The target is a beta-lactamase hydrolase-like protein phosphatase-like domain-containing protein from Alcaligenaceae.

Target sequence: MIETSFTQLNEDYAVAPQMSPDEVRTAAKQGFKSLLINRPDGEGGPAQPTSQEMIELAESLGMTAVYLPIISGGPTEADVEEFAIVIETLPKPVLAYCRSGNRSATTYALAVARES

Starting minibinder: MDAVKYLKIFLRFKNSDDQSLEKAMEFIAKKREAVMKSGSSSKDKKIFYRIYRRFMRVYLKRLKKAKKQ

Predicted complex (target, then binder):
Amino acid sequence: MIETSFTQLNEDYAVAPQMSPDEVRTAAKQGFKSLLINRPDGEGGPAQPTSQEMIELAESLGMTAVYLPIISGGPTEADVEEFAIVIETLPKPVLAYCRSGNRSATTYALAVARES
Amino acid sequence: MDAVKYLKIFLRFKNSDDQSLEKAMEFIAKKREAVMKSGSSSKDKKIFYRIYRRFMRVYLKRLKKAKKQ
């Protein structure tokens, strides 16, 4: 069993800290249908995989993948509105990541609350 | 039509300041027409219109900024 740092919030949505390519492969094997990248490119320096690299990998594994960066200190109101559209549109279950997973989790909670 | 495809177009536009405003508008207008002609579900059309509204807000904000130089 490959150990992962994925935190399932509900049946449709999970969050993680910065993912490696191997963790994306694990997510695909576990049945995640979409990868949502919330960490801005460049935030962790040159060692951080780019969003394009991670999207290409996820797509090669049959997942849908999109880049919706949320700046540290966010989310903004616009981030929450756009996030709500993204989670409505993407095939479920969705796995989202940023640096620690906190932005991805907080923004999801705000988006869900706004849609109620 | 596929709402995921429209979402990706919007996010590409939003995430890049370098995109031609005229080309972006022409492109999304053509996709809007295609969605209206397609057999897309009412749910898919609702998602498209949410994406379209966000696109228009970003587009108009950038258009105003471009006019100021």
């Amino acid at each position: 069993m490959i150990e992962t740092s994925f935190t399932q919030l509900n049946e449709d949505y999970a969050v993680a800290p910065q993912m490696s390519p191997d963790e994306v492969r694990t997510a695909a094997k576990q049945g995640f249908k979409s990868l949502l990248i919330n960490r801005p490119d460049g935030e962790g320096g040159p060692a951080q995989p780019t969003s394009q690299e991670m999207i290409e990998l996820a797509e090669s594994l049959g997942m849908t993948a999109v880049y919706l960066p949320i700046i540290s200190g966010g989310p903004t109101e616009a981030d929450v509105e756009e996030f709500a559209i993204v989670i409505e549109t993407l095939p479920k279950p969705v796995l989202a990541y940023c640096r620690s997973g906190n932005r991805s989790a907080t923004t999801y909670a705000l988006a869900v609350a706004r849609e109620s | 039509m596929d709402a995921v495809k429209y979402l990706k177009i919007f996010l590409r536009f939003k995430n890049s300041d370098d995109q031609s405003l005229e080309k972006a508008m022409e492109f999304i207008a053509k996709k809007r027409e295609a969605v209206m002609k397609s057999g897309s579900s009412s749910k898919d059309k609702k998602i498209f219109y949410r994406i379209y509204r966000r696109f228009m807000r970003v587009y108009l904000k950038r258009l105003k900024k471009a006019k100021k130089q």

All structures and effects on binding are a prediction model's estimates, presumably sensible but not measured.

The first mutant, R12Y/I28M/K43R, is predicted to bind far better than the starting design. In binder helix 3, Lys43 has no stable target contact, whereas Arg43 hydrogen-bonds to the backbone of target Glu88, despite lying near the target's positive Lys92. Positions 12 and 28, in helices 1 and 2, make no lasting contact before or after, and binder Asn15 and Ile51 lose their contacts with target Tyr67 and Ile85, respectively. The new hydrogen bond may help, but the three effects cannot be separated. This mutant becomes the working design.

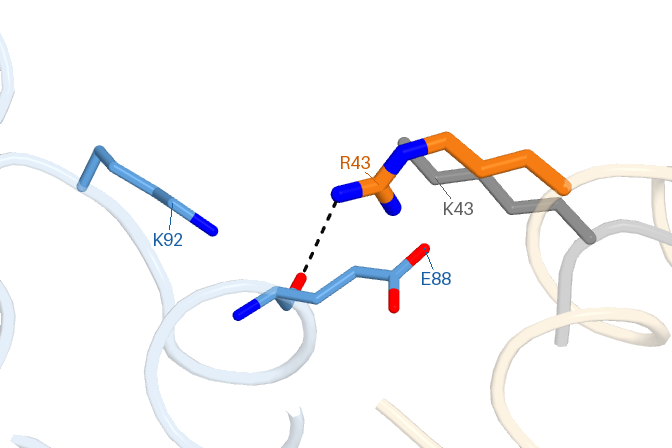
K43R beside target Glu88 and Lys92, with the old side chain gray, the new one orange and target residues blue. Throughout, dashed lines are the polar contacts of just the one model drawn; the text counts only contacts that most of the models share.

I47N ranks far worse than the working design. Ile47, in binder helix 3, rests against target Glu88 and Thr89, and with asparagine there the binder cannot be placed reliably. A polar amide is probably a poor replacement for a hydrophobic side chain against this target helix.

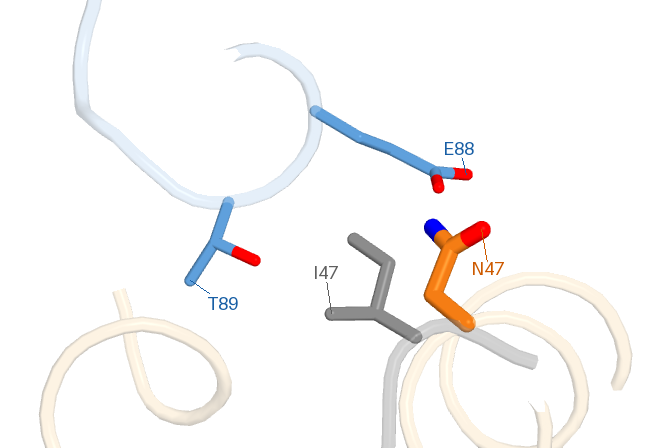
I47N overlaid on the working design's pose, with target Glu88 and Thr89.

With V35F/R53K/R54E, predicted binding is greatly reduced. Binder Val35 and Arg53 have no regular partners on the target, but Arg54 in helix 3 forms salt bridges with target Glu81 and Glu82 and lies against Ile85. The mutant has no well-defined binding mode. Repulsion between Glu54 and the two target glutamates is a likely cause, though the other substitutions may contribute.

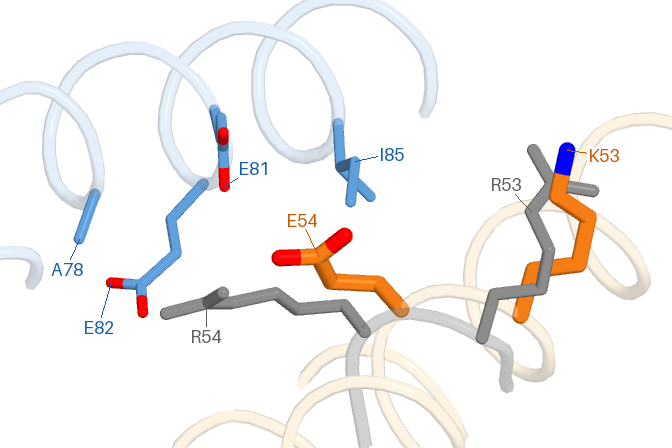
R54E and R53K with target Ala78, Glu81, Glu82 and Ile85.

R43H/R54K/R57N is predicted to impair binding severely. In binder helix 3, His43 lacks the hydrogen bond to target Glu88, and Asn57 loses the salt bridge from Arg57 to target Glu81. Lys54 still reaches target Glu81 and Ile85 but no longer Glu82, while binder Lys8 slips off target Val66. The losses come together, but they suggest that lysine's single amino group cannot always replace arginine's broad guanidinium.

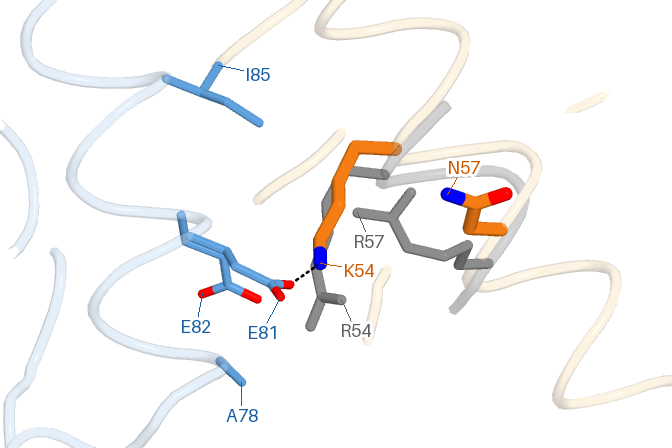
R54K and R57N with target Ala78, Glu81, Glu82 and Ile85.

The modelled interface deteriorates sharply with L7Y/R50W/R57H. In the working design, Leu7 of helix 1 sits against target Val86 and Thr89, Arg50 of helix 3 pairs with target Glu88 and Glu115, and Arg57 pairs with target Glu81. No dependable pose emerges for the mutant, plausibly because it adds bulky rings while removing two positive charges from an acidic site.

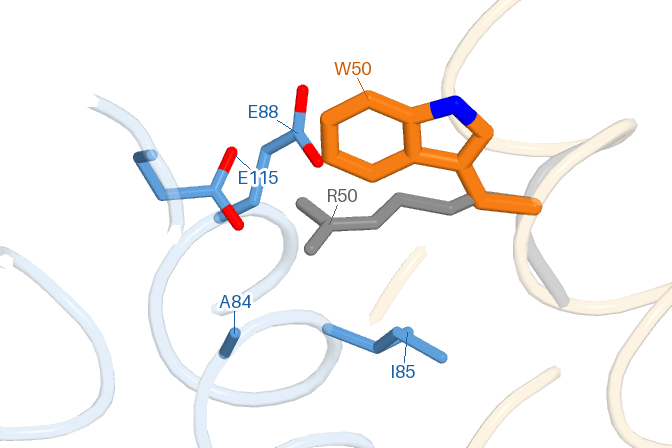
R50W overlaid on the working design's pose, with target Ala84, Ile85, Glu88 and Glu115.

L7R alone is predicted to bind far worse. Leucine's contact with target Val86 and Thr89 gives way to an uncertain placement of the whole binder. Although the target offers many glutamates, this spot seems to need a nonpolar side chain, since burying a charge without a partner is costly.

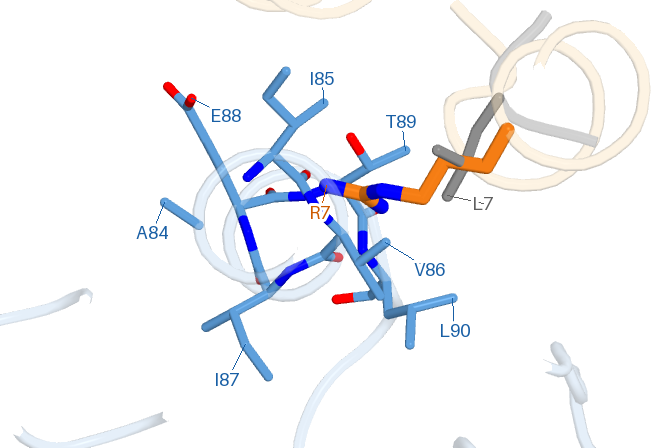
L7R overlaid on the working design's pose, with target residues Ala84 through Leu90.

L11W/K14N/R50Y ranks far worse. It replaces binder Leu11, which touches Val66 on a target strand, Lys14, which forms a salt bridge with target Glu82, and Arg50, the partner of target Glu88 and Glu115. With helices 1 and 3 both altered and no trustworthy complex to inspect, this mutant cannot show which substitution matters most.

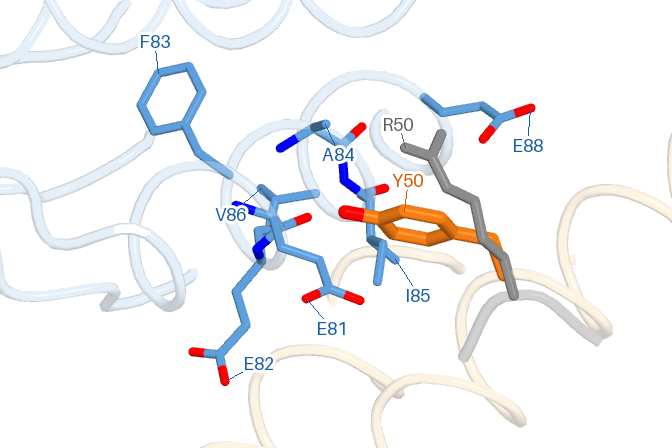
R50Y overlaid on the working design's pose, with target residues including Glu81, Glu82, Ile85 and Glu88.

For V4M/L7E/R43N, predicted binding is much reduced. Val4 in binder helix 1 only grazes the target, but Leu7 provides hydrophobic contact and Arg43 a hydrogen bond to the target backbone. The mutant's position is unresolved. Glutamate may be as unwelcome beside target Val86 as arginine, although its effect is not isolated here.

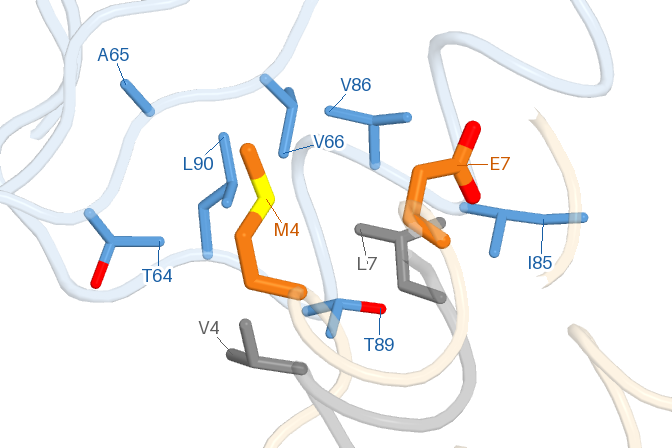
L7E and V4M overlaid on the working design's pose, with target residues including Thr64, Val66, Val86 and Thr89.

L11V/R43D/R57I is predicted to bind far worse. Binder Val11 still touches target Val66, but Asp43 and Ile57 lose the arginines' links to target Glu88 and Glu81. Binder Lys8 and Arg54 also stop packing against target Val66 and Ile85, respectively. In return, binder Asn15 regains target Tyr67 and binder Arg53 picks up a salt bridge to target Glu81, which apparently falls well short of compensating.

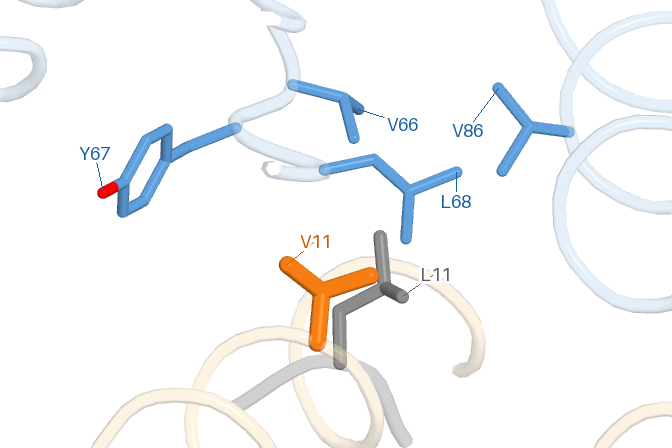
L11V with target Val66, Tyr67, Leu68 and Val86.

With L7S/K8Y/R57N, the modelled interface deteriorates greatly, leaving no reliable pose. Serine is probably too small and polar to cover target Val86 as leucine does. The binder's neutral Tyr8 cannot reproduce the salt bridge from Lys8 to target Glu59, nor Asn57 the one to target Glu81, so all three substitutions could contribute.

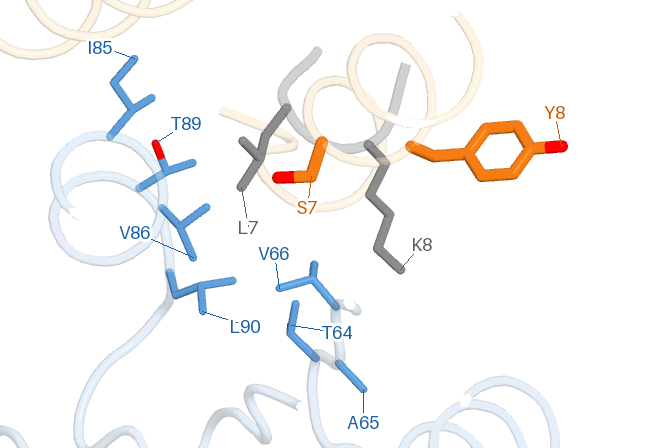
K8Y and L7S overlaid on the working design's pose, with target residues including Val66, Val86 and Thr89.

R50Y by itself is predicted to impair binding strongly. Binder Arg50 lies across target Ile85 and forms salt bridges with Glu88 and Glu115, and with tyrosine the binder finds no convincing placement. A ring can offer packing but no positive charge, which suggests that the salt bridges matter. This substitution could also account for the result of L11W/K14N/R50Y, leaving the other two unjudged.

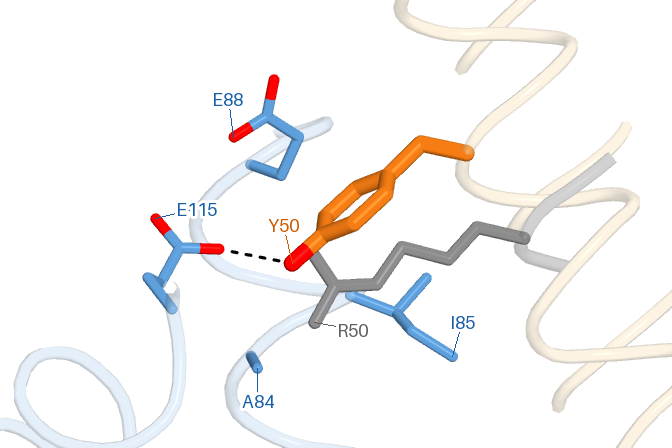
R50Y with target Ala84, Ile85, Glu88 and Glu115.

V4M ranks worse. Where valine only brushes target Thr64, Thr89 and Pro91, methionine settles against Thr64, Thr89 and Leu90, but binder Lys8 loses its contact with target Val66. The longer side chain may nudge helix 1 out of position, so more local packing need not improve the whole interface.

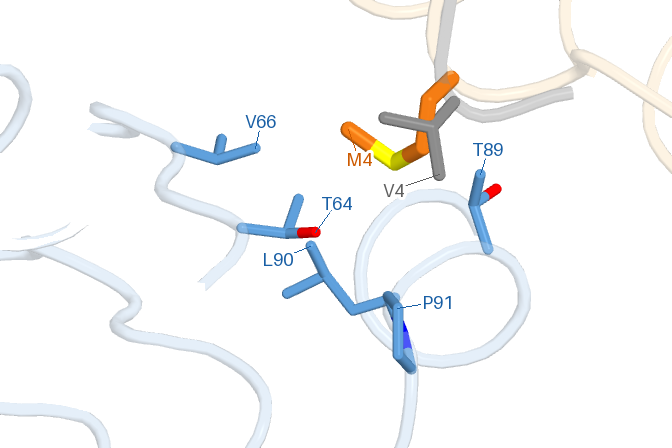
V4M with target Thr64, Val66, Thr89, Leu90 and Pro91.

A3R/V4A/K14S is predicted to bind far worse, and its pose is uncertain. Binder Ala3 and Val4 make only glancing contact around target Thr89, whereas Lys14 both packs and pairs with target Glu82. Short, neutral serine cannot supply that salt bridge, a reasonable explanation, although the substitutions at the start of helix 1 may also interfere.

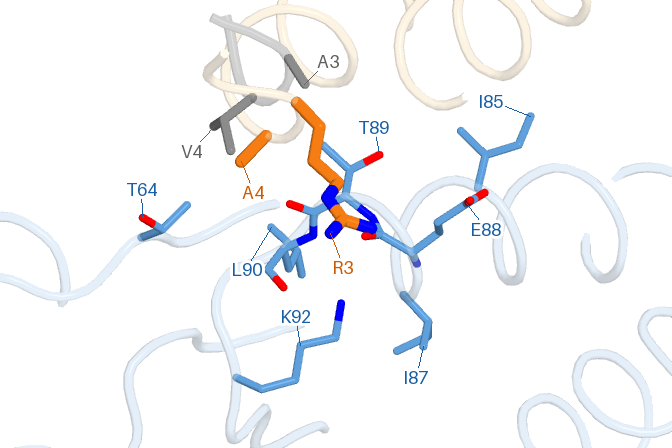
V4A and A3R overlaid on the working design's pose, with target residues including Thr64, Glu88, Thr89 and Lys92.

With R32Y, predicted binding is improved. Neither residue at this position in binder helix 2 has a persistent target contact, but binder Asn15 recovers its hydrogen bond to the backbone of target Tyr67. That bond also appears in lower-ranked designs, so the contacts do not fully explain the gain. Tyr32 is carried forward in the working design.

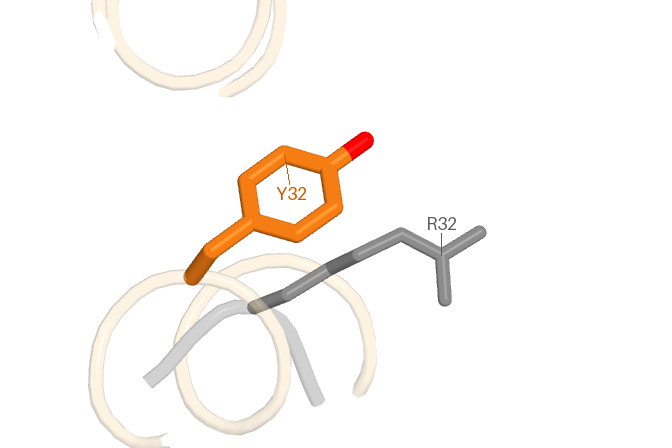
R32Y, with no target residue close enough to be drawn.

V4A/K46L/R50E is predicted to bind far worse than this updated working design. In binder helix 3, Lys46 forms a salt bridge with target Glu88, and Arg50 pairs with target Glu88 and Glu115, while Val4 in helix 1 only skims the surface. The mutant settles into no clear pose. Removing one positive charge and reversing another probably turns attraction to this acidic patch into repulsion, though the share of each substitution is unknown.

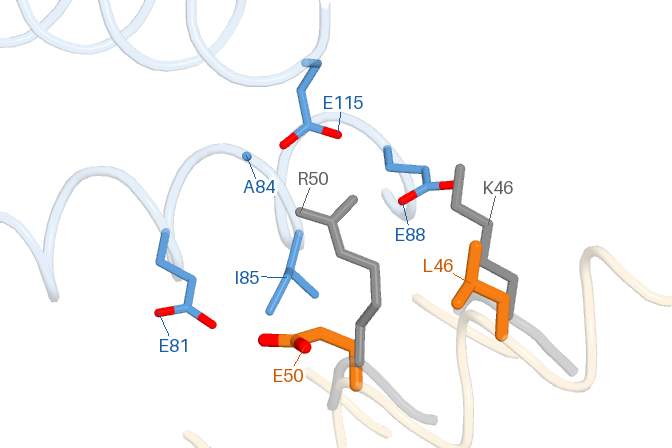
R50E and K46L overlaid on the working design's pose, with target Glu81, Ala84, Ile85, Glu88 and Glu115.

F13V ranks worse. Position 13 in binder helix 1 has no steady hold on the target with either side chain, and binder Lys8 even gains a hydrogen bond to the backbone of target Ala65. The contacts do not explain the decline; perhaps the larger phenylalanine supports the binder's own fold.

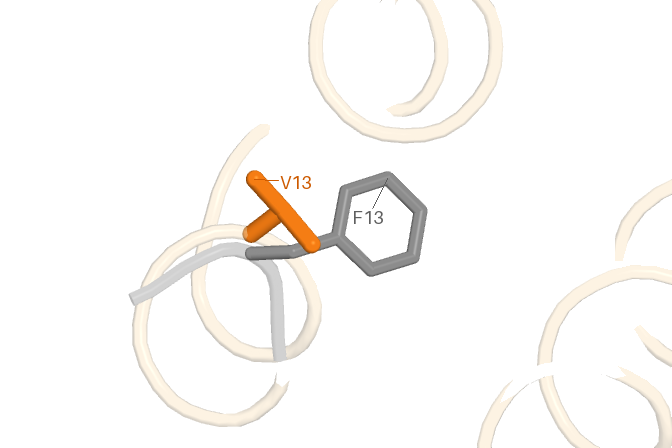
F13V, with no target residue near enough to be shown.

The best design overall carries R12Y/I28M/R32Y/K43R. It is predicted to bind far better than the starting design, and its interface is modelled with confidence.

Final minibinder: MDAVKYLKIFLYFKNSDDQSLEKAMEFMAKKYEAVMKSGSSSRDKKIFYRIYRRFMRVYLKRLKKAKKQ

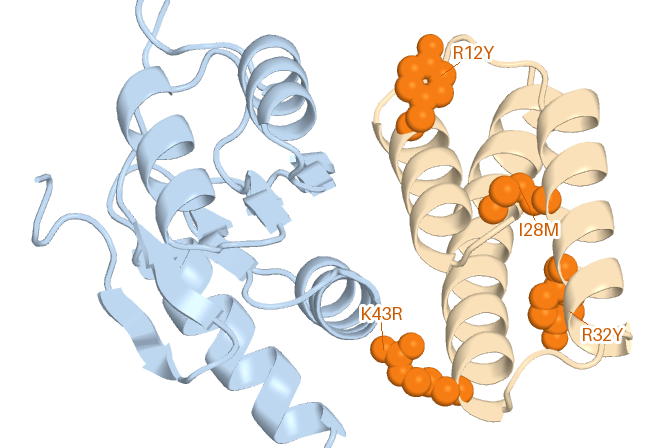
The whole final complex, with the target pale blue, the binder pale orange and the side chains changed by R12Y/I28M/R32Y/K43R as orange spheres.

For this target, the predictions favor a binder whose helices 1 and 3 present hydrophobic side chains surrounded by positive charges. The nonpolar contacts come from binder Leu7 against target Val86 and Thr89, Ile47 against target Glu88 and Thr89, and Leu11 against target Val66. Single substitutions support keeping positions 7 and 47 aliphatic, while the evidence at position 11 comes only from combined changes.

The target's glutamates appear to call for long, basic partners. The clearest case is binder Arg50, which bridges target Glu88 and Glu115. Combined substitutions also support Arg54 facing target Glu81 and Glu82, and binder Lys8, Lys14, Lys46 and Arg57 facing target Glu59, Glu82, Glu88 and Glu81, respectively. Binder Arg43 and Asn15 add hydrogen bonds to the target backbone. Away from the contacts, Tyr32 and Phe13 are favored for unclear reasons, while Tyr12 and Met28 are supported only together with Arg43.

The predictions argue against polar or charged residues at binder positions 7 and 47, against neutralizing or reversing the charges that face the glutamates, and against lengthening Val4 to methionine for extra packing.